Researcher: Which surface of the target does this minibinder cover? The target is a bacterial DUF4180 domain-containing protein, and these are the sequences.

Target: MSLRVFLFGEAEKGDMCSPLRLENLVDLAERLGNPPSDSIGIDYAVQTLLFKHELIYYRIAEEGFSHKDYMRGVKLLYNYGRKMNLSAICLPGVGDRRIIESLGPFCQQINALLVFTEKDLYDYLTGSKY

Starting binder: MTIEEIKKEAKELVDKGQALEALSFVSKAAEELEKTISPSDVVELFIDLVQYIVVKHKEKHGRDPKGFKGLRFIAIRVFKVLLRQN

This is the structural model for those sequences.
């Protein structure tokens, strides 16, 4: 069964904070370039396309740190996301519980999975802050 | 290990205050089980653990985690198992 994935992540190139529909691995490499070091977004983009799922990639400046980029993506999802037929919204390494809190009810409304790292989830569920 | 054994060990970790270890344990177990059980069962196993963590949080603090809604939160390693179902 094919999924449609909205994925926040870093990239070497491509328009910032602009949703990019990608159809295959060649398209990914041409439009977004090489994976930045310490980034996990492109790795999951590869997995999504390799297994024939649909991908919308939302380039942000820095995973875990670019709060403004995440919030622009959240606003875009609130305004247009219901028409995208999303199965999952992925923010690996987001690190910001307020982003998670803002997307939870939205994902429930559209029956989408909200996906992030075990550490992001632990911090959110337990209230752990560093 | 069976699903029930994994649930039991994960809940014991949560009871010891090791919820991050529990999440990691179930995520690793999900990758090992993907050839044995359906991906939807793996996802439900992870969601069950998340719900247990929320219950224990409420017992200690008198309330759910702020803004907790929708039990469809999953770790990306568990989501990767779901992606490979194609």
């Amino acid at each position: 069964m094919s999924l449609r994935v909205f994925l926040f992540g870093e990239a070497e190139k491509g328009d910032m904070c602009s949703p990019l529909r990608l159809e295959n691995l060649v398209d990914l490499a041409e439009r977004l370039g090489n994976p930045p070091s310490d980034s996990i977004g492109i790795d999951y983009a590869v997995q999504t396309l390799l297994f024939k799922h649909e991908l919308i990639y939302y380039r942000i400046a820095e995973e875990g740190f670019s709060h403004k980029d995440y919030m622009r993506g959240v606003k875009l999802l609130y305004n247009y996301g219901r028409k995208m037929n999303l199965s999952a919204i992925c923010l690996p390494g987001v690190g910001d519980r307020r982003i998670i809190e803002s997307l939870g009810p939205f994902c429930q409304q559209i029956n989408a999975l909200l996906v992030f790292t075990e550490k992001d989830l632990y911090d959110y569920l337990t209230g752990s802050k560093y | 290990m069976t699903i029930e054994e994994i649930k039991k060990e994960a809940k014991e970790l949560v009871d010891k205050g090791q919820a991050l270890e529990a999440l990691s344990f179930v995520s690793k177990a999900a990758e090992e089980l993907e050839k044995t059980i359906s991906p939807s069962d793996v996802v439900e196993l992870f969601i069950d653990l998340v719900q247990y963590i929320v219950v224990k949080h409420k017992e200690k603090h008198g309330r759910d985690p702020k803004g907790f809604k929708g039990l469809r939160f999953i770790a990306i390693r568990v989501f990767k198992v779901l992606l490979r179902q194609n």

Modeller: It covers an exposed strand and the surfaces on either side. The binder's short strand pairs with the target's strand around Leu114 and Phe116. On one side, the binder's second and third helices meet the target helix bearing Glu118, Leu121, Tyr122 and Leu125. On the other, its fourth helix lies across a largely nonpolar patch that includes the target's Leu3, Tyr44 and Val115. All structures and outcomes here are computed rather than measured, with each shift in binding reflecting how a structure prediction model rates that variant's interface.

Researcher: What happens with Asn86Ser, at the binder's C-terminus?

Modeller: Predicted binding is much stronger. Asn86 hydrogen bonds to the backbone of the target's Met1 and Phe51 and rests against His53, whereas serine only grazes Met1 and His53. The binder's Ile74 also picks up a contact with the target's Leu113. These contacts do not readily explain so large a gain, though holding the asparagine in place may constrain the end of the helix. Ser86 becomes part of the parent sequence, the best design so far, on which each new variant is built.

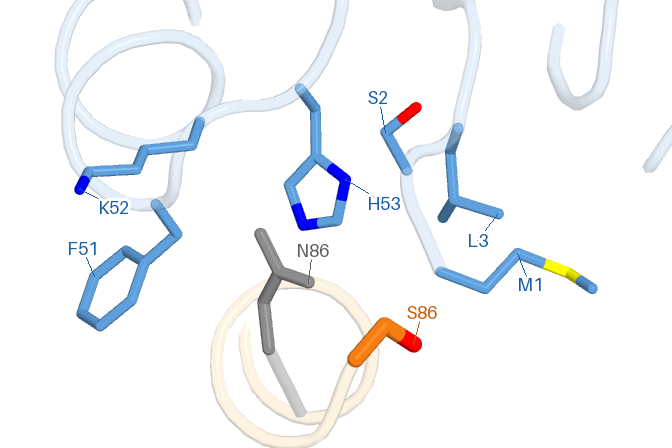
Asn86Ser near the target's Met1, Phe51 and His53, with the old side chain in gray, the new one in orange and target residues in blue. Each close-up shows one of several predicted models, with close polar atoms joined by dashes; the discussion ignores those that don't recur across predictions.

Researcher: And Lys66Gln, in the loop leading to the binder's strand?

Modeller: That change is predicted to weaken binding sharply. Lys66 lies against the target's Glu101 and makes a backbone hydrogen bond to Tyr124. Glutamine keeps the bond but loses Glu101. The binder's Pro65 and Phe68 also lose their contacts with Tyr124, although Gly67 gains one. A positive charge beside the glutamate may help position the whole loop, so the lysine stays.

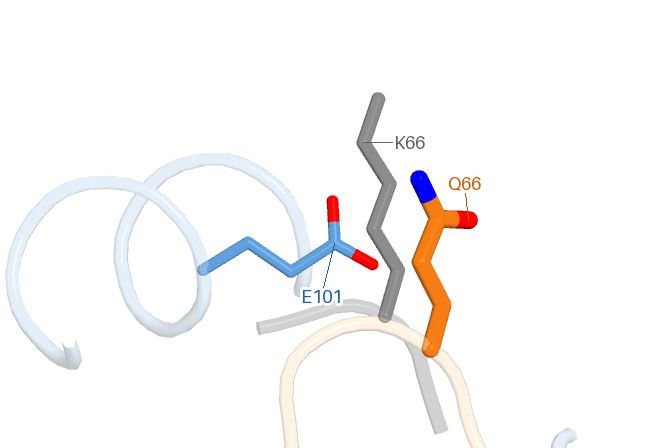
Lys66Gln beside the target's Glu101.

Researcher: How does Phe79Ile fare, in the fourth helix?

Modeller: The variant is far less likely to bind, by the model. Phe79 sits among the target's Leu3, Val5, Ala88, Cys90, Leu113 and Val115. With isoleucine the model cannot place the binder reliably, so there are no new contacts to interpret. Presumably the shorter, branched side chain cannot fill the nonpolar hollow that the ring occupies.

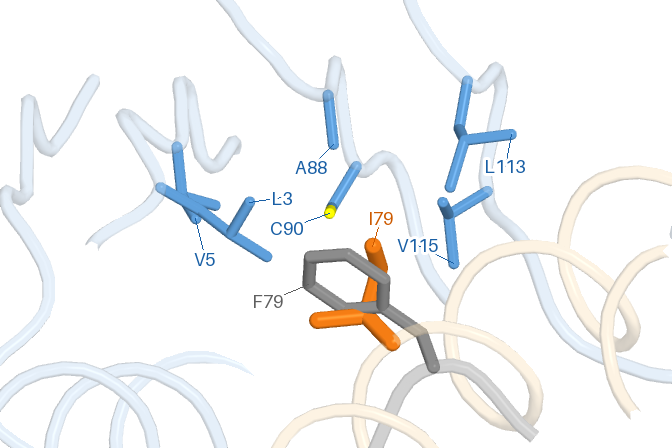
Phe79Ile overlaid on the earlier design's pose, among the target's Leu3, Val5, Ala88, Cys90, Leu113 and Val115.

Researcher: What about Phe73Val, in the binder's strand?

Modeller: Predicted affinity increases. Phe73 touches the target's Ile100, Leu114, Phe116, Leu121 and Tyr124, and valine keeps Leu114, Phe116 and Leu121. Elsewhere, the binder's His57 now reaches the target's Thr126, Leu71 reaches Leu114 and Leu82 reaches Leu3, while Ile74 and Phe79 lose Leu113. Valine favors strand geometry, and its smaller size may let the neighboring parts settle against the target. Val73 joins Ser86 in the parent sequence.

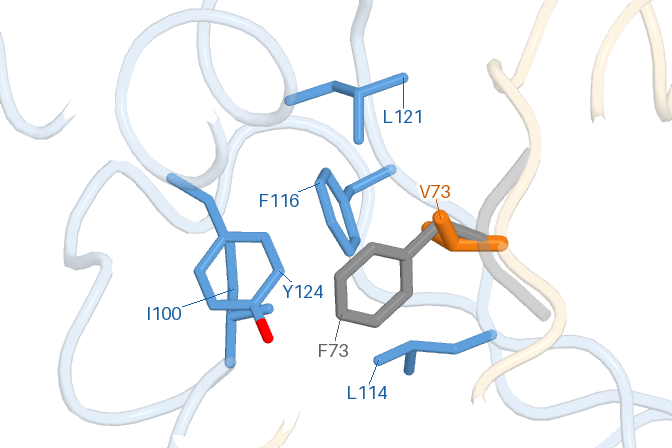
Phe73Val with the target's Ile100, Leu114, Phe116, Leu121 and Tyr124.

Researcher: What does Lys66Gln do with Val73 in place?

Modeller: Predicted binding is again much weaker. Glutamine retains its backbone bond to the target's Tyr124 but gives up Glu101, and the binder's Pro65 and Phe68 once more lose Tyr124. A new contact between the binder's Leu71 and the target's Gln108 does not compensate. Seeing this in both backgrounds supports the idea that lysine helps organize the loop.

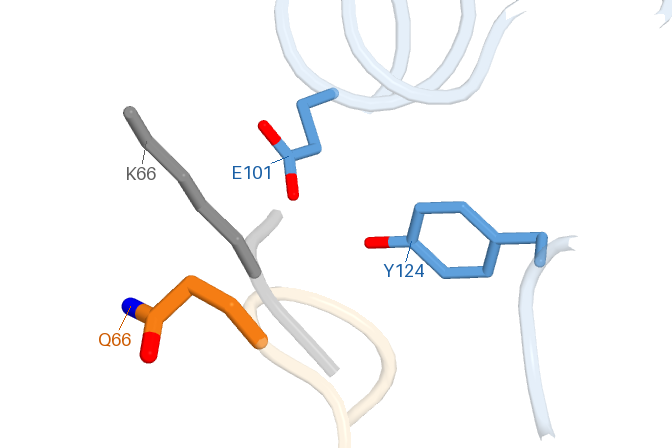
Lys66Gln near the target's Glu101 and Tyr124.

Researcher: What comes of Ser24Lys, in the second helix?

Modeller: Predicted affinity is essentially unchanged. Serine only brushes the target's Glu118, while lysine lies against it, though without a salt bridge. Meanwhile the binder's Arg77 loses some contact with that same glutamate, and a few other contacts shift. The lysine may simply trade one interaction for another. The parent sequence keeps Ser24.

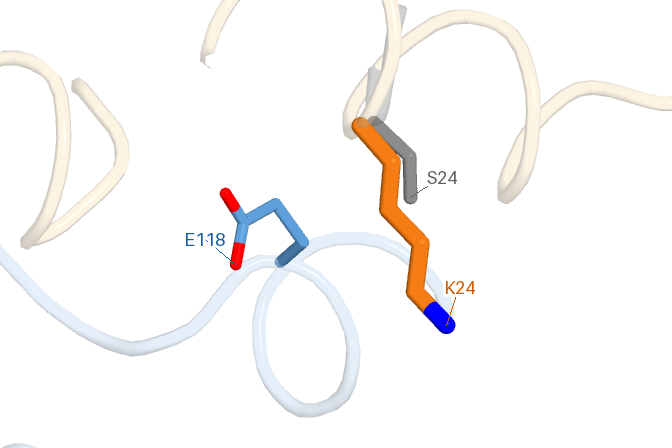
Ser24Lys beside the target's Glu118.

Researcher: Back at the C-terminus, how about Ser86Val?

Modeller: The variant is about as likely to bind as the parent sequence, by the model. In the current parent, Ser86 hydrogen bonds to the target's His53. Valine exchanges that for a nonpolar contact with Leu3, and the binder's Leu83 loses the target's Thr48. This end seems to accept a compact side chain whether polar or not, and serine remains.

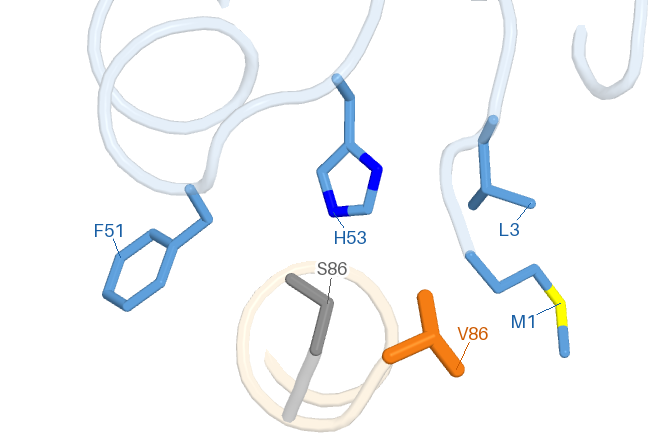
Ser86Val with the target's Met1, Leu3, Phe51 and His53.

Researcher: And Ile76Phe, near the start of the fourth helix?

Modeller: It is expected to be a weaker binder. Ile76 fits against the target's Tyr44, Val115, Phe116 and Thr117. Phenylalanine keeps Tyr44, Val115 and the backbone bond to Phe116, but trades its packing against Phe116 and Thr117 for Gln47. Further along, the binder's Lys80 loses Tyr44 and Leu82 loses Leu3, while Phe79 and Leu83 gain contacts. The larger ring probably nudges the helix out of its preferred position.

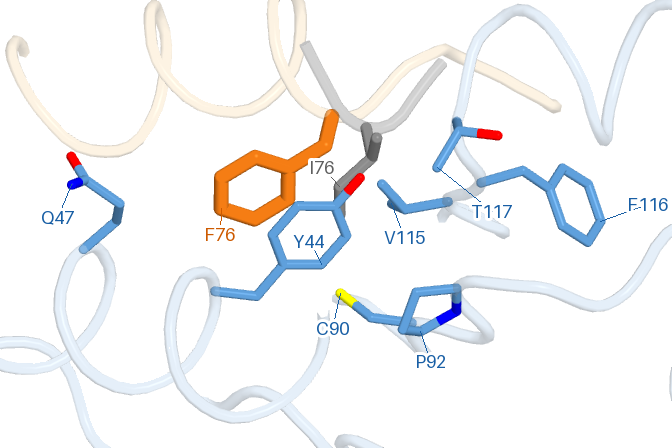
Ile76Phe among the target's Tyr44, Gln47, Val115, Phe116 and Thr117.

Researcher: What is the effect of Leu20Gln, in the second helix?

Modeller: Predicted affinity decreases. Leu20 rests on the target's Glu118 and Tyr122, and glutamine retains only Tyr122. A leucine can cover both an aromatic ring and the carbon stem of a glutamate. A polar amide is likely less suited to that job, even with a charged residue nearby.

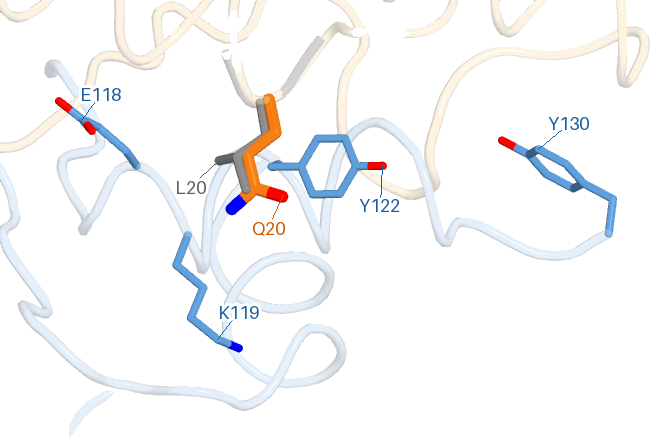
Leu20Gln near the target's Glu118, Lys119 and Tyr122.

Researcher: Further along that helix, what about Ser27Lys?

Modeller: The change is predicted to weaken binding greatly. Ser27 sits close against the target's Glu118 and hydrogen bonds to it, but lysine hardly reaches it. The binder's Leu20 and Leu23 also lose Glu118, and Ala19 loses Tyr122. Despite the complementary charge, the long side chain seems to push the helices apart where a small hydroxyl group fits.

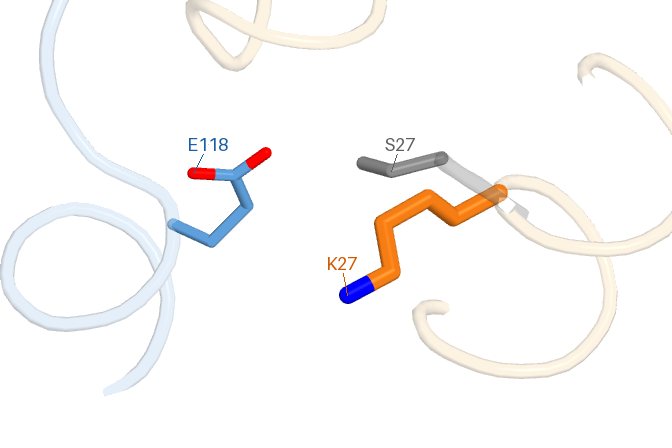
Ser27Lys beside the target's Glu118.

Researcher: How does Leu71Tyr do, just before the binder's strand?

Modeller: Predicted binding is far weaker. Leu71 touches the target's Gly104 and Leu114. Tyrosine keeps Gly104 but leaves Leu114, lying instead along Pro105 and Gln108. The binder's His57, Pro65 and Lys66 lose contacts with the target's Thr126, Tyr124 and Glu101, respectively. The ring may be unable to tuck in as leucine does, displacing the loop.

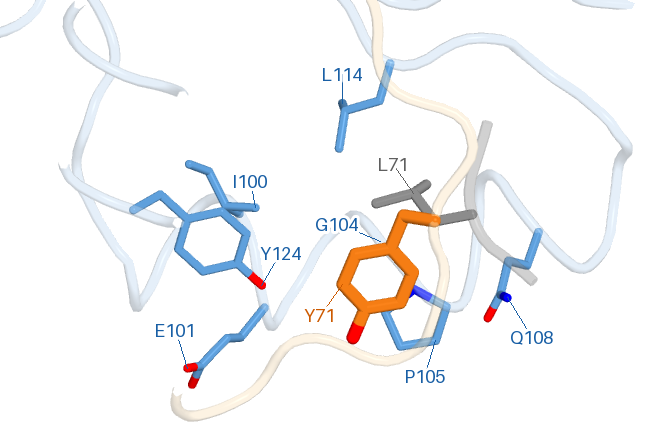
Leu71Tyr with the target's Gly104, Pro105, Gln108 and Leu114.

Researcher: And Lys66Phe?

Modeller: This variant is expected to be a much weaker binder. Phenylalanine finds the target's Arg97, Tyr124 and Leu125, but loses both the Glu101 contact and the backbone bond to Tyr124. As with glutamine, the binder's Pro65 and Phe68 lose Tyr124. Neither a neutral polar group nor an aromatic ring replaces lysine, which suggests that its charge and reach matter.

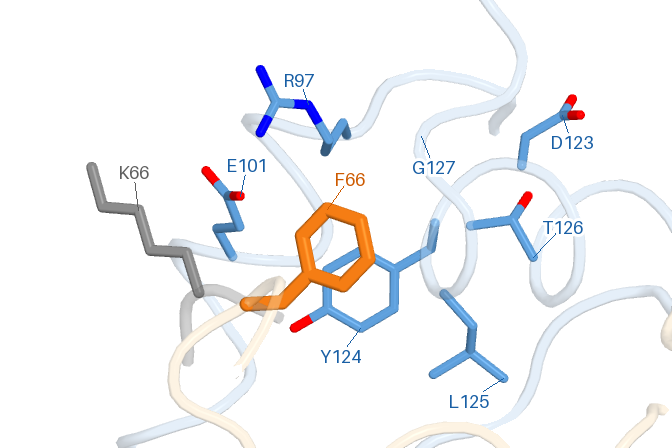
Lys66Phe near the target's Arg97, Glu101, Tyr124 and Leu125.

Researcher: What does Leu71His give?

Modeller: It is less likely to bind, by the model, though the drop is smaller than with tyrosine. Histidine touches the target's Gly104 and Gln108 and hydrogen bonds to Tyr124, but it too loses Leu114. The binder's Pro65 and Lys66 lose their Tyr124 contacts, while Gly67 gains one. Both rings give up Leu114 and disturb the loop, so an aliphatic side chain appears to fit better.

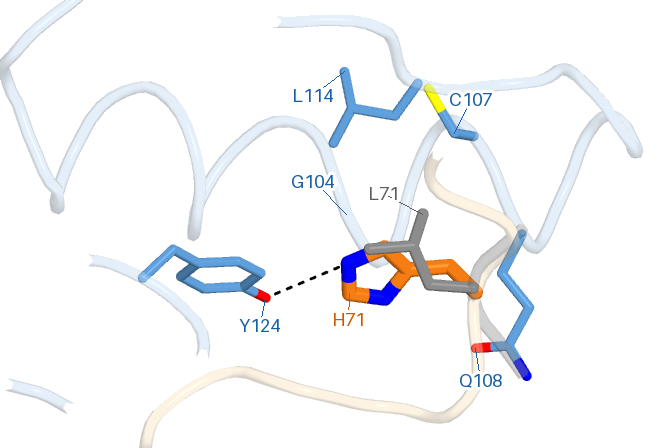
Leu71His with the target's Gly104, Gln108, Leu114 and Tyr124.

Researcher: What happens with Ile53Tyr, in the third helix?

Modeller: Predicted affinity decreases steeply. Ile53 meets the target's Leu125, which the binder's Val50, Pro65 and Phe68 also surround. The tyrosine variant yields no trustworthy arrangement of the complex, so the reason is uncertain. A long ring with a polar tip could crowd this nonpolar cluster or disrupt the binder's own packing.

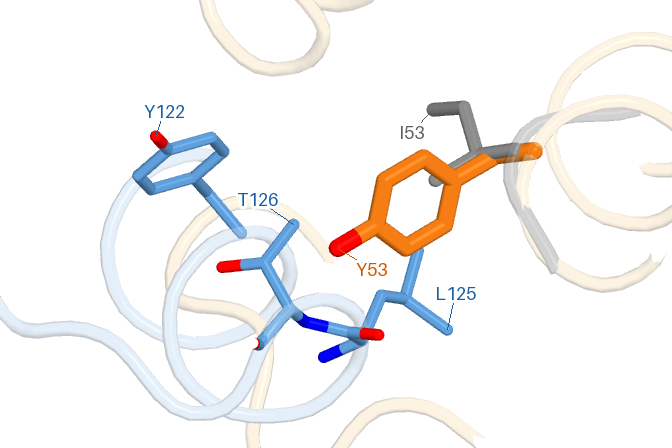
Ile53Tyr overlaid on the earlier design's pose, near the target's Tyr122, Leu125 and Thr126.

Researcher: And Ile74Trp, in the binder's strand?

Modeller: The model makes this variant much less likely to bind. Ile74 forms backbone hydrogen bonds with the target's Leu114 and Phe116, and its side chain lies on Val115. With tryptophan, the model settles on no dependable binding position. The bulky indole plausibly keeps the strands from coming close enough to pair.

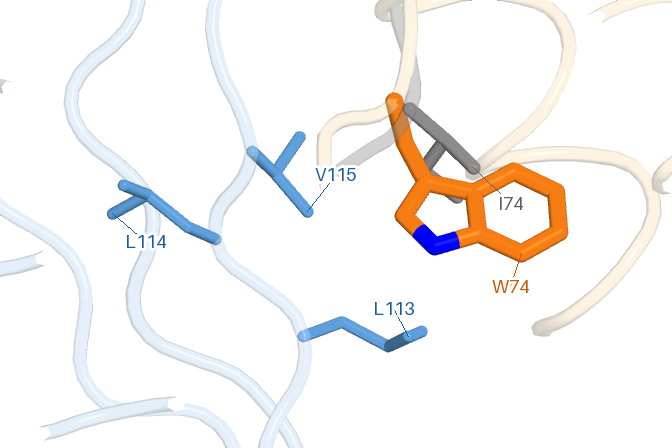
Ile74Trp beside the target's Leu113, Leu114 and Val115.

Researcher: How about Leu23Ile, in the second helix?

Modeller: Predicted binding stays about level. Both side chains touch the target's Glu118, Leu121 and Tyr122. The binder's Ser24 gains a hydrogen bond to Glu118 while Arg77 loses some contact with it, and Ile76 reaches the target's Pro92. The site appears to tolerate either branching pattern, and the parent sequence keeps leucine.

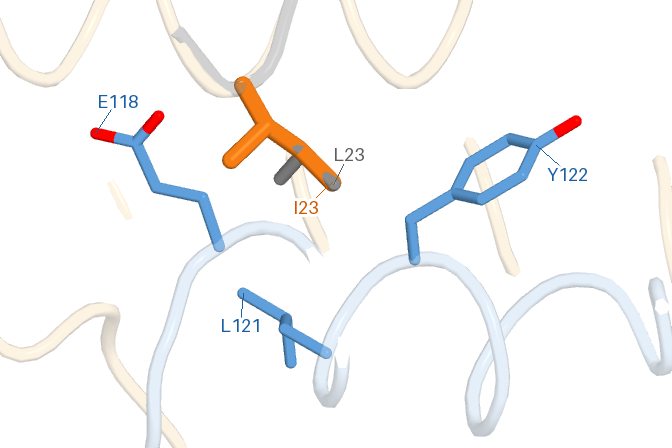
Leu23Ile against the target's Glu118, Leu121 and Tyr122.

Researcher: So which design comes out best overall?

Modeller: The one carrying Asn86Ser and Phe73Val. Its predicted binding is much stronger than that of the starting design, and the model is confident in its interface.

Final binder: MTIEEIKKEAKELVDKGQALEALSFVSKAAEELEKTISPSDVVELFIDLVQYIVVKHKEKHGRDPKGFKGLRVIAIRVFKVLLRQS

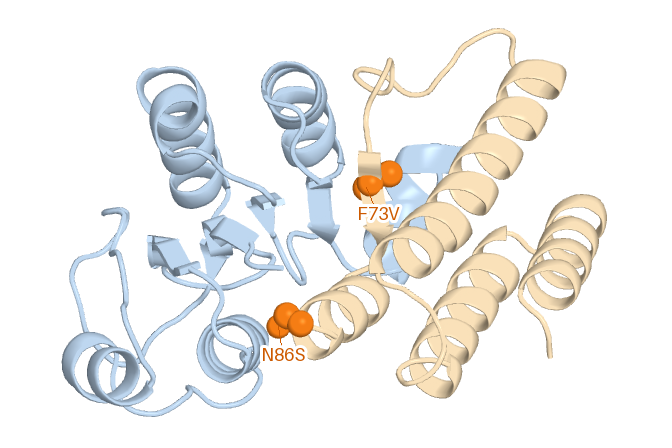
The whole final complex, with the target in pale blue, the binder in pale orange and the side chains changed by Phe73Val and Asn86Ser as orange spheres.

Researcher: What does this target want from a binder?

Modeller: The predictions favor a binder strand paired with the target's Leu114 and Phe116, using compact, branched side chains such as Val73 and Ile74. In the binder's fourth helix, they favor the ring of Phe79 in the hollow around the target's Val5 and Cys90, and Ile76 against Tyr44 and Val115.

Facing the target helix from Glu118 to Leu125, they favor aliphatic residues at binder positions 20, 23 and 53, with a small hydrogen-bonding serine at 27. The binder's loop does best with Lys66 beside the target's Glu101 and Leu71 against Leu114. Positions 24 and 86 allow some choice, with serine or lysine at the former and serine or valine at the latter.

The things to avoid are the larger rings tried at binder positions 53, 71, 74 and 76, a polar amide at 20, a long side chain at 27, and giving up the lysine at 66 or the ring at 79. Extra contacts from one side chain are a poor guide, since the predictions tend to favor residues that let their neighbors stay seated on the target.